# A nanobody against a bacterial NUDIX hydrolase

A surface that mixes charged side chains with aromatic rings poses an awkward chemical problem: a binder has to cover the greasy parts without stranding polar groups away from water. The site on this bacterial NUDIX hydrolase is such a surface, made mostly of loops and strands, and the binder is a 124-residue nanobody. Every structure here, like every gain or loss in binding, is a computational estimate rather than a measurement.

Target sequence: MAGFNLRVYGLVINEQQEILLSDERRSGISFTKFPGGGVNENEGILDALHREFREELGSDILSSSFFYFNDFYQNSAFRKEDSLVVFYYLVKIKSDFQLPKGDDLPLGSNDPSDFERFRWVPLKGFMEELLTFPLDREAMKKLIAFHLQ

Starting nanobody: QVQLVESGGGLVQAGGSLTLSCVASGRTSDLIIMGWFRQAPGKEREFVAAIGLVNGGTNYADSVKGRFTISRDDAKNTVYLQMNSLKPEETAVYYCAAISLGGSGRGYEAYQYWGQGTQVTVSS

The predicted pose of the binder on its target:
Amino acid sequence: MAGFNLRVYGLVINEQQEILLSDERRSGISFTKFPGGGVNENEGILDALHREFREELGSDILSSSFFYFNDFYQNSAFRKEDSLVVFYYLVKIKSDFQLPKGDDLPLGSNDPSDFERFRWVPLKGFMEELLTFPLDREAMKKLIAFHLQ
Amino acid sequence: QVQLVESGGGLVQAGGSLTLSCVASGRTSDLIIMGWFRQAPGKEREFVAAIGLVNGGTNYADSVKGRFTISRDDAKNTVYLQMNSLKPEETAVYYCAAISLGGSGRGYEAYQYWGQGTQVTVSS
């Protein structure tokens, strides 16, 4: 039976006009995404966003506003039984927020070992291909267009 | 909420070939990586191969490069491991495993979902 898989991500932009991204490598496969995750049963979308920020970043959200969701059907052949719906919120966190401890290995290393880290990436000149997932790329295109207005 | 089921194991003579299959079912939309691990008696579970479900990248353990090929059939939610030129020391239980978004950990601890395993026996 087909169902909906709901996810929520935070678009965190600091005063230097940089956006917060997560980089991960697992089993030699690298990916880059926004902070966030799945919406569990019995919680609201914003509840999930707050929970994920505490779990991933150790940070509370000061304010959030809805930005974008994919209002078109999204699946892949491998995921054809479920519809993926992803909600993107503009998020502000404390100005003295410090990035969580990450792995020492730099992104793009030839070392195949796994890692996780967060980094700030400038909005100016942002290449959407840095983001691994097509829906995140769509959200980023919208954000850049919005930010240039 | 993801189930992984392996098949295709069995007995094969050294130098022979075997194809393993892993079918994923349930809430598979969050899966980003599927892989194969193996465990011989008295040894640690070891990585064999992985495939990225979004970008299609692959990675192999050094010991199997050039002999094993991981692939996928998205229409069937299936990942395959083609094993050629099999050696007796590759006798093991082979496990399919998957990573979903939002998980953490390293090595095999990053994999949230595991199959029950399929036995591969390579006779000399």

Numbering runs sequentially along each chain, not by an antibody scheme. Each round changes the parent, meaning the best design so far, and is judged against it.

## The patches at target Ile29 and Phe133

Round 1 is I33D, in CDR1, where the binder's Ile33 packs against target Arg26 and Ile29. The change is predicted to weaken binding sharply, and no reliable pose emerges. An acid near an arginine looks reasonable, but it probably cannot replace the nonpolar contact with Ile29.

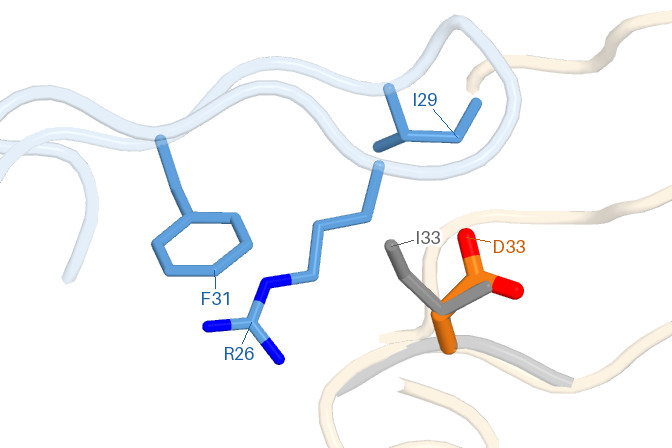
I33D in the parent's pose near target Arg26, Ile29 and Phe31, with the old side chain gray, the new one orange and target residues blue. In every panel, a dashed line is a polar contact in that particular model; the text goes by what most predictions agree on, which may be fewer bonds.

Round 2 replaces the same isoleucine, and its packing on target Arg26 and Ile29, with a longer acid, I33E. Predicted affinity falls steeply, again without a dependable pose. Extra reach does not help, which suggests that the position wants hydrophobic surface.

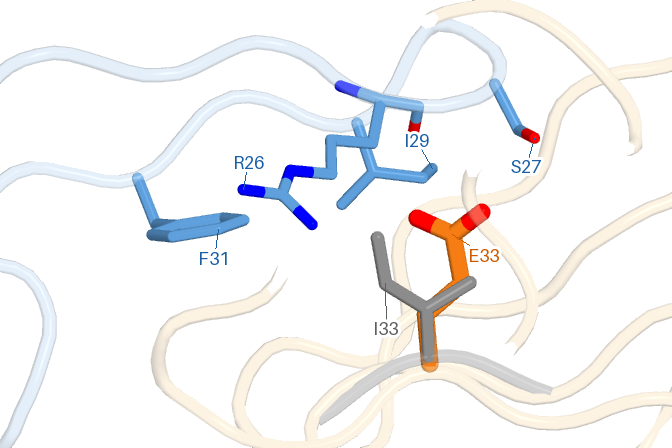
I33E in the parent's pose near target Arg26, Ser27, Ile29 and Phe31.

Round 3 makes L101K in CDR3, whose leucine lies against target Arg7, Lys33 and Phe133. The modeled complex suggests much looser binding, and the variant cannot be placed with confidence. The likely trouble is a positive charge brought between two basic target residues.

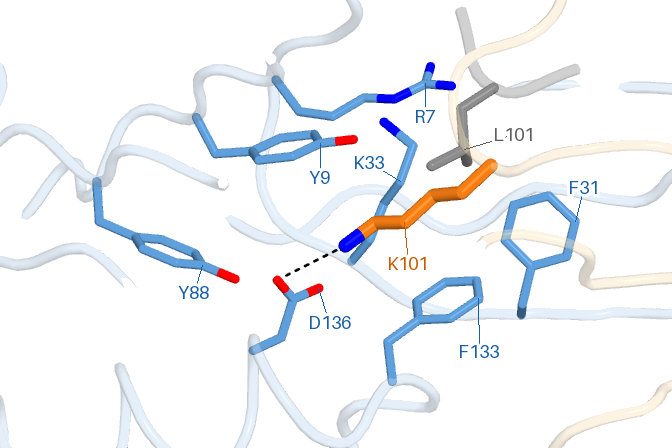
L101K among target Arg7, Phe31, Lys33 and Phe133.

## Around target Asp114, Phe78 and Arg26

Round 4 is R106T. The binder's Arg106, in CDR3, forms a salt bridge with target Asp103, packs on target Asp114 and hydrogen-bonds to its backbone. The computed result is a loss relative to the parent. Threonine rests on target Pro106 and Asp114, apparently giving up the polar interactions without replacing them.

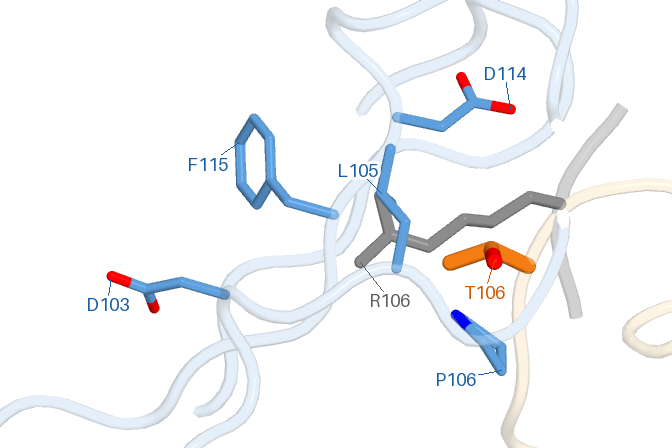
R106T beside target Asp103, Pro106 and Asp114.

Round 5 enlarges CDR2's Leu53, which packs on target Phe78, with L53W. Bearing this change, the binder is predicted to bind less strongly. Tryptophan reaches target Ala77 as well as Phe78, while the binder's Thr28 and Leu31 gain contact with Phe78 and its Ser29 backbone bonds to target Ser76. These added contacts do not explain the loss.

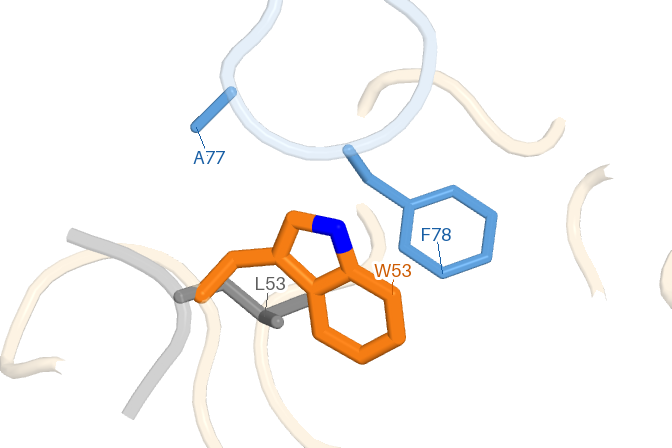
L53W beside target Ala77 and Phe78.

Round 6 makes G105L at a CDR3 glycine that only brushes target Arg26. This greatly weakens predicted binding and leaves no trustworthy pose. There may be no room for leucine, or the loop may need a backbone shape that glycine adopts more easily.

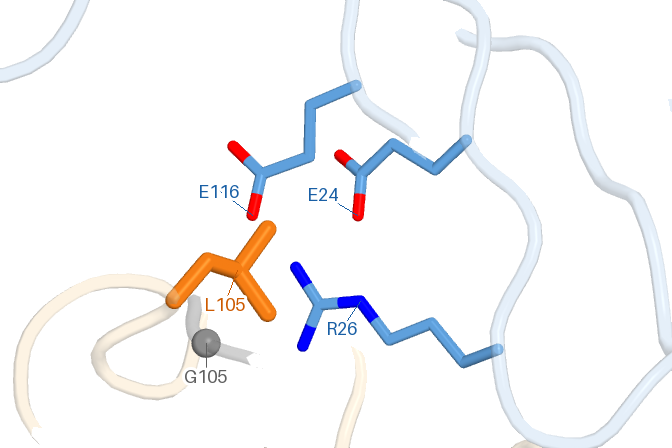
G105L in the parent's pose near target Glu24, Arg26 and Glu116.

In round 7 the change is A50R, at a CDR2 alanine that grazes target Ser27 and Ile29. Computed affinity drops a long way, and the complex is poorly defined. A long cation probably fits badly here, particularly with target Arg26 nearby.

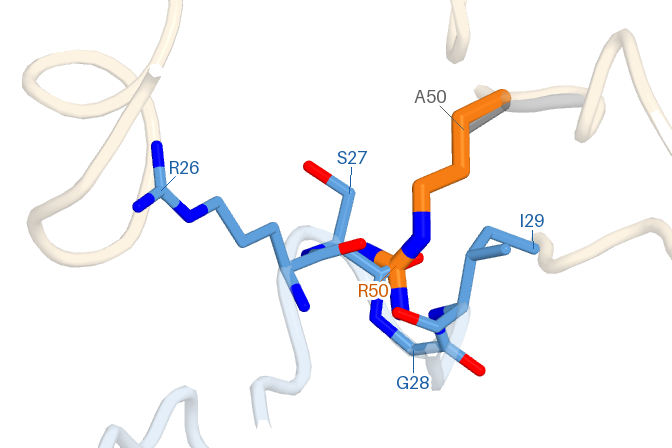
A50R in the parent's pose near target Arg26, Ser27, Gly28 and Ile29.

Round 8, R106S, returns to the binder arginine that pairs with target Asp103 and bonds to the Asp114 backbone. The model suggests tighter binding, and this variant becomes the parent. Serine packs on target Leu107, Gly108, Asp111 and Asp114, and hydrogen-bonds to the backbone of Gly108, Asn110 and Asp111. The binder's Tyr108 and Glu109 also engage target Asn110, and its Ser29 backbone bonds to Ser76, although its Ala24 leaves Phe78.

I infer that a small hydroxyl side chain can tuck against the target loop, where threonine's extra methyl gets in the way. That close fit seems worth more than an exposed salt bridge.

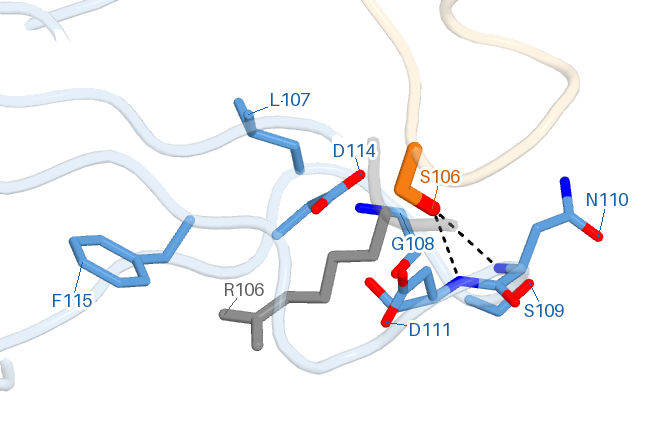
R106S beside the target loop containing Gly108, Asn110, Asp111 and Asp114.

## The faces at target Ser27 and Arg7

Round 9 combines G26W, R27H, A50K and N59M. In CDR1, Gly26 and Arg27 lightly touch target Arg79, with Arg27 also near Asp82. In CDR2, Ala50 grazes target Ser27 and Ile29, while Asn59 packs on Ser27 and Gly28 and bonds to the Ser27 backbone. The predicted result is a large loss, with no settled pose. Blame cannot be assigned, though Lys50 echoes the earlier arginine and methionine cannot supply asparagine's hydrogen bond.

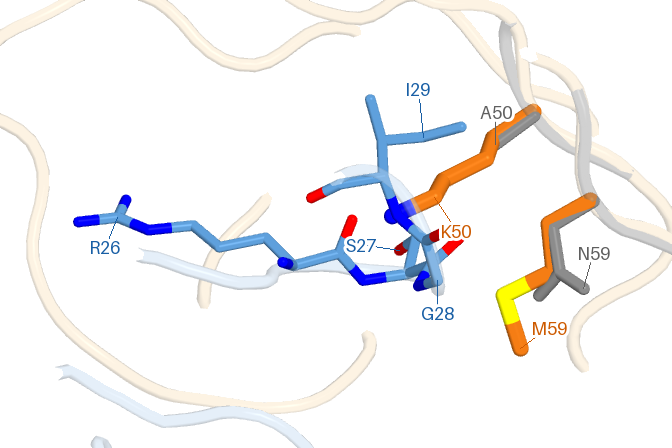
N59M and A50K in the parent's pose near target Arg26, Ser27, Gly28 and Ile29.

Round 10 makes G52Q, L53F, G102A and S106G. The binder's Gly52 and Gly102 skim target Ile29 and Arg7 respectively, Leu53 packs on Phe78, and Ser106 bonds to the backbone around Asn110. With these changes the binder is expected to bind far less strongly and finds no convincing pose. Removing the serine hydroxyl and filling the space beside the glycines are both plausible causes.

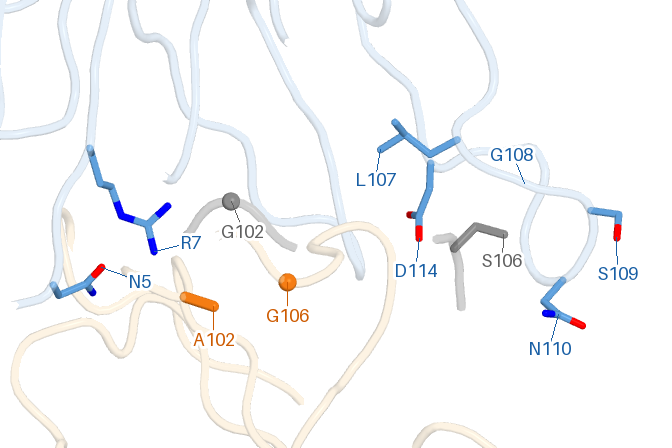
S106G and G102A in the parent's pose near target Arg7, Gly108, Asn110 and Asp114.

Round 11 changes just one of those glycines, the one skimming target Arg7, with G102R. This weakens predicted binding severely, and the model gives no reliable arrangement. Repulsion from Arg7 could contribute, as could crowding or the loss of glycine's flexibility.

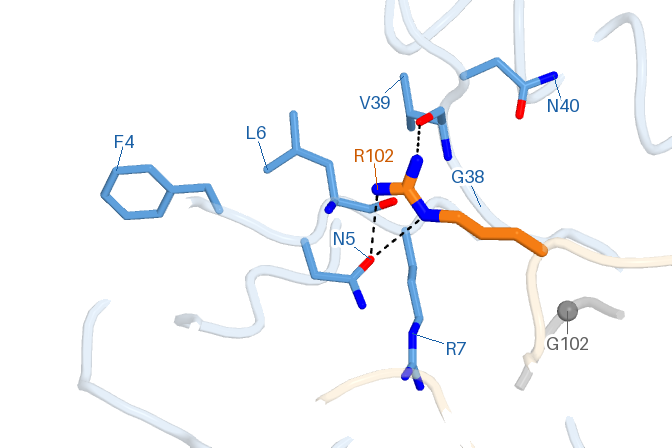
G102R near target Asn5, Arg7, Gly38 and Asn40.

Round 12 is Y111F, at a CDR3 tyrosine that packs on target Ser27 and hydrogen-bonds to it. Modeled affinity falls sharply, and the pose becomes uncertain. Only a hydroxyl has gone, so its bond to Ser27 probably matters and the ring alone is not enough.

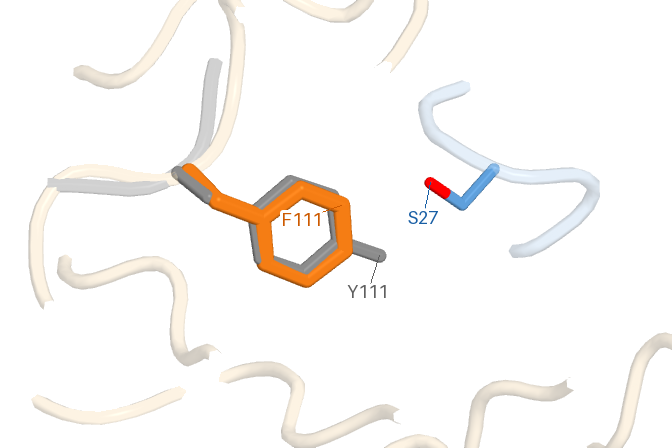
Y111F in the parent's pose beside target Ser27.

## CDR1 and CDR3, from target Asn5 to Asp114

Round 13 combines T28S, L31I, L101M and Y108R. In CDR1, Thr28 packs on target Phe78 and bonds to Ser76 and the backbone of Phe78 and Arg79, while Leu31 has no persistent contact. In CDR3, Leu101 packs on target Arg7 and Phe133, and Tyr108 on Asn110. The modeled complex suggests tighter binding, and all four changes pass into the new parent.

The binder's Ser28 now lies on target Gly3 and bonds to Asn5 and Asp82, while Ile31 takes up Phe78. Met101 keeps target Arg7 and Phe133, adds Lys33 and Gly37, and forms a backbone hydrogen bond with Gly38. Arg108 makes no lasting contact. Elsewhere, the binder's Arg27 gains a salt bridge to target Glu41, Ala24 regains Phe78 and Leu53 reaches Ala77, although Ser29, Ile32 and Val54 lose contacts with target Ser76, Phe133 and Thr132 respectively. Methionine may suit its site by being flexible and, unlike lysine, uncharged, but no single change can take the credit.

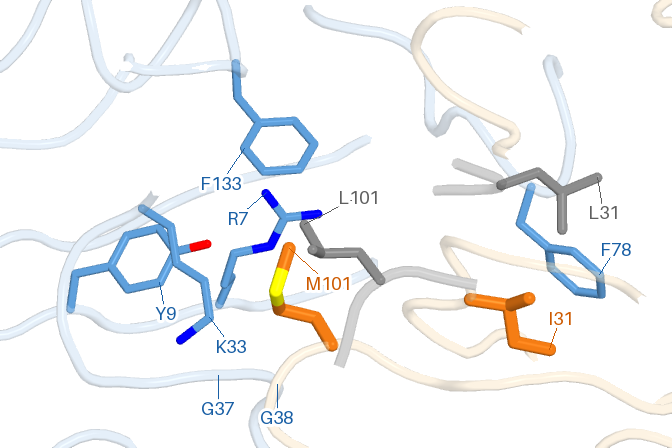
L101M and L31I with target Arg7, Lys33, Gly37, Gly38, Phe78 and Phe133.

Round 14 makes S28N, L53F, S106W and G107P. The binder's Ser28 bonds to target Asn5 and Asp82, and Leu53 packs on Ala77 and Phe78. Its Ser106 rests on target Asp114, to which the Gly107 backbone also bonds. The computed result is a heavy loss, and the pose shifts. Asn28 holds no steady contact, Phe53 keeps the leucine's partners, Trp106 moves to target Glu56, and Pro107 only brushes Arg26 and Glu116. Proline has no backbone NH to donate, so it and the bulky tryptophan may together dislodge CDR3 from Asp114.

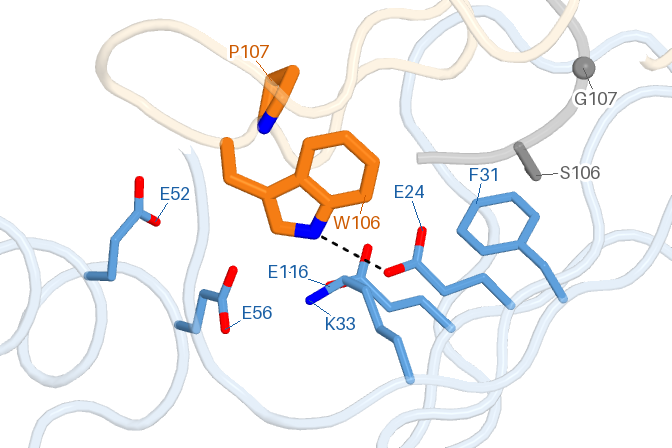
S106W and G107P, with the parent laid onto the new pose, near target Glu24, Glu56 and Glu116.

Round 15 is S29A, at a CDR1 serine whose backbone bonds to target Asn5. With this change the binder is predicted to bind more strongly, and the variant becomes the parent. Alanine only lightly touches target Asn5, Phe78 and Asp82, while the binder's Asp30 gains packing on Asn5 and Tyr111 on Ser27. Dropping a hydroxyl with no target partner may let the loop settle, though the contacts offer only a partial explanation.

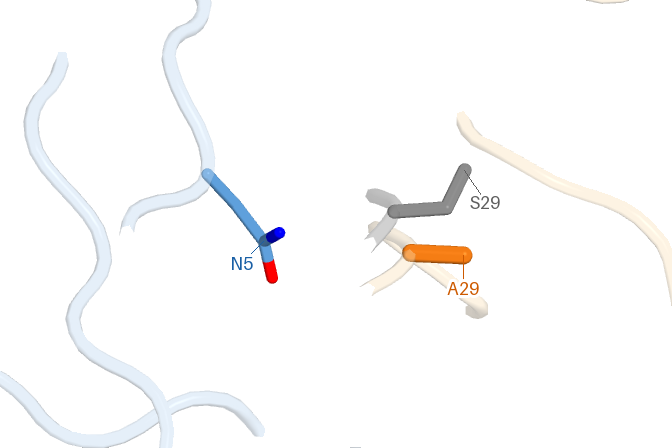
S29A beside target Asn5.

## The polar contacts at target Asp82 and Ser27

Round 16 combines R27N, S28Y, A110W and Y111P. The binder's Arg27 pairs with target Glu41, and Ser28 bonds to Asn5 and Asp82. Its Ala110 grazes target Arg26, and Tyr111 bonds to Ser27. The set greatly weakens predicted binding and yields no credible pose. Several polar contacts are disturbed at once, including that of the tyrosine hydroxyl, so the causes cannot be separated.

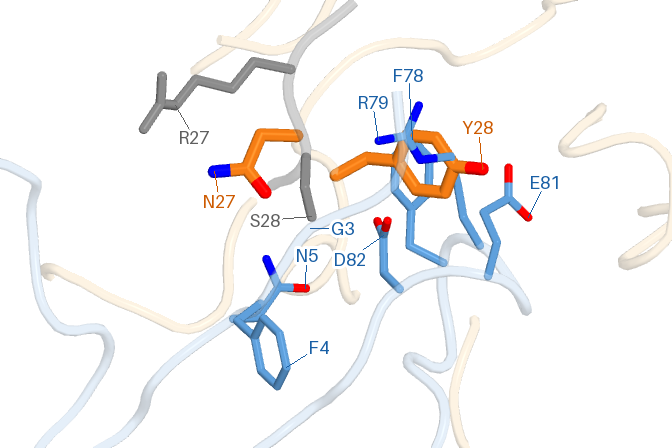
S28Y and R27N in the parent's pose near target Gly3, Asn5, Arg79 and Asp82.

Round 17, Y111D, replaces the tyrosine that packs on and bonds to target Ser27. Predicted affinity falls, and the binder adopts a different pose, with Asp111 packing on target Ile45 and bonding to its backbone. Together with the phenylalanine result, this suggests that the original contact needs both the ring's reach and its hydroxyl.

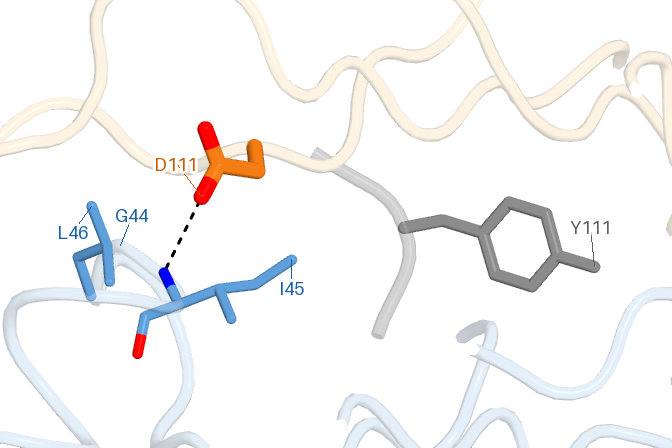
Y111D, with the parent laid onto the new pose, near target Gly44, Ile45 and Leu46.

Round 18 makes S28A, I31V, A50R and G57R. The binder's Ser28 bonds to target Asn5 and Asp82, and Ile31 packs on Phe78. Its Ala50 and Gly57 both skim target Ile29, with Ala50 also near Ser27. The model suggests far looser binding and cannot place the binder reliably. A50R was already very costly alone in an earlier parent, so this says little about the other changes.

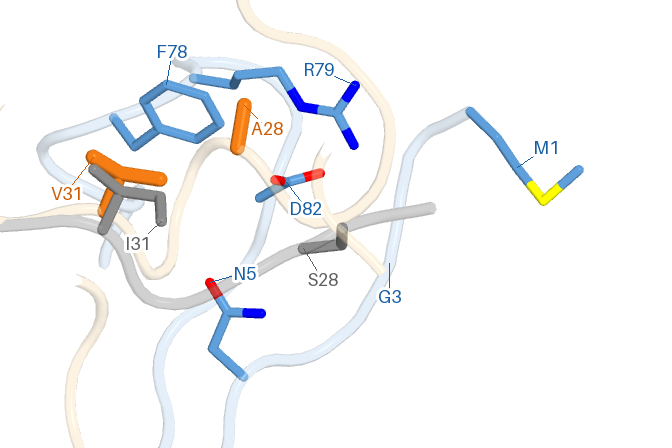
S28A and I31V in the parent's pose near target Gly3, Asn5, Phe78 and Asp82.

## The whole interface

The best design is the round 15 variant, carrying T28S, S29A, L31I, L101M, R106S and Y108R. It is predicted to bind far better than the starting nanobody, and its interface is modeled with confidence.

Final nanobody: QVQLVESGGGLVQAGGSLTLSCVASGRSADIIIMGWFRQAPGKEREFVAAIGLVNGGTNYADSVKGRFTISRDDAKNTVYLQMNSLKPEETAVYYCAAISMGGSGSGREAYQYWGQGTQVTVSS

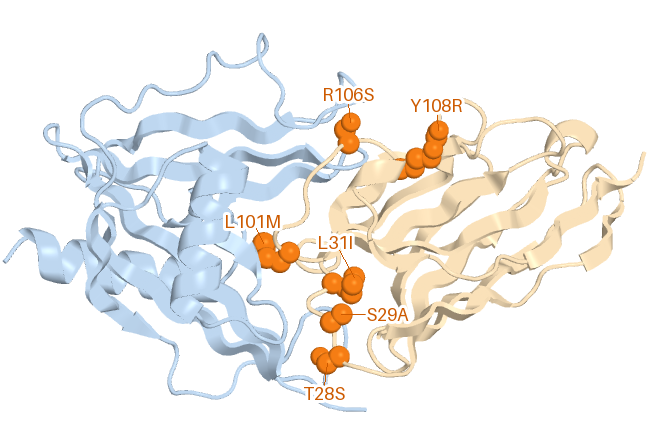
The final complex, with the target pale blue, the binder pale orange and side chains that differ from the start as orange spheres.

The predictions favor uncharged, nonpolar side chains on the target's hydrophobic patches. The binder's Ile33 covers target Arg26 and Ile29, and Met101 lies among Arg7, Lys33 and Phe133. Target Phe78 is surrounded by the binder's Ile31, Met34 and Leu53, along with framework Val2, Ala24 and Arg72.

For the polar contacts, the best-supported choices are the binder's Tyr111 at target Ser27 and a small Ser106 against the backbone of Asn110 and Asp111. Alanine is preferred to serine at binder position 29. The final model also pairs the binder's Arg27 with target Glu41, Ser28 with Asn5 and Asp82, Asp30 with Arg7, Asn59 with Ser27, and the Gly107 backbone with Asp114, though none of these is tested alone.

The predictions argue against acids at binder position 33, lysine at 101, tryptophan at 53, threonine at 106, and phenylalanine or aspartate at 111. They also favor keeping Ala50, Gly102 and Gly105 small: these residues hardly touch the starting complex's target surface, yet each bulky replacement tried is computed to cost a great deal of binding.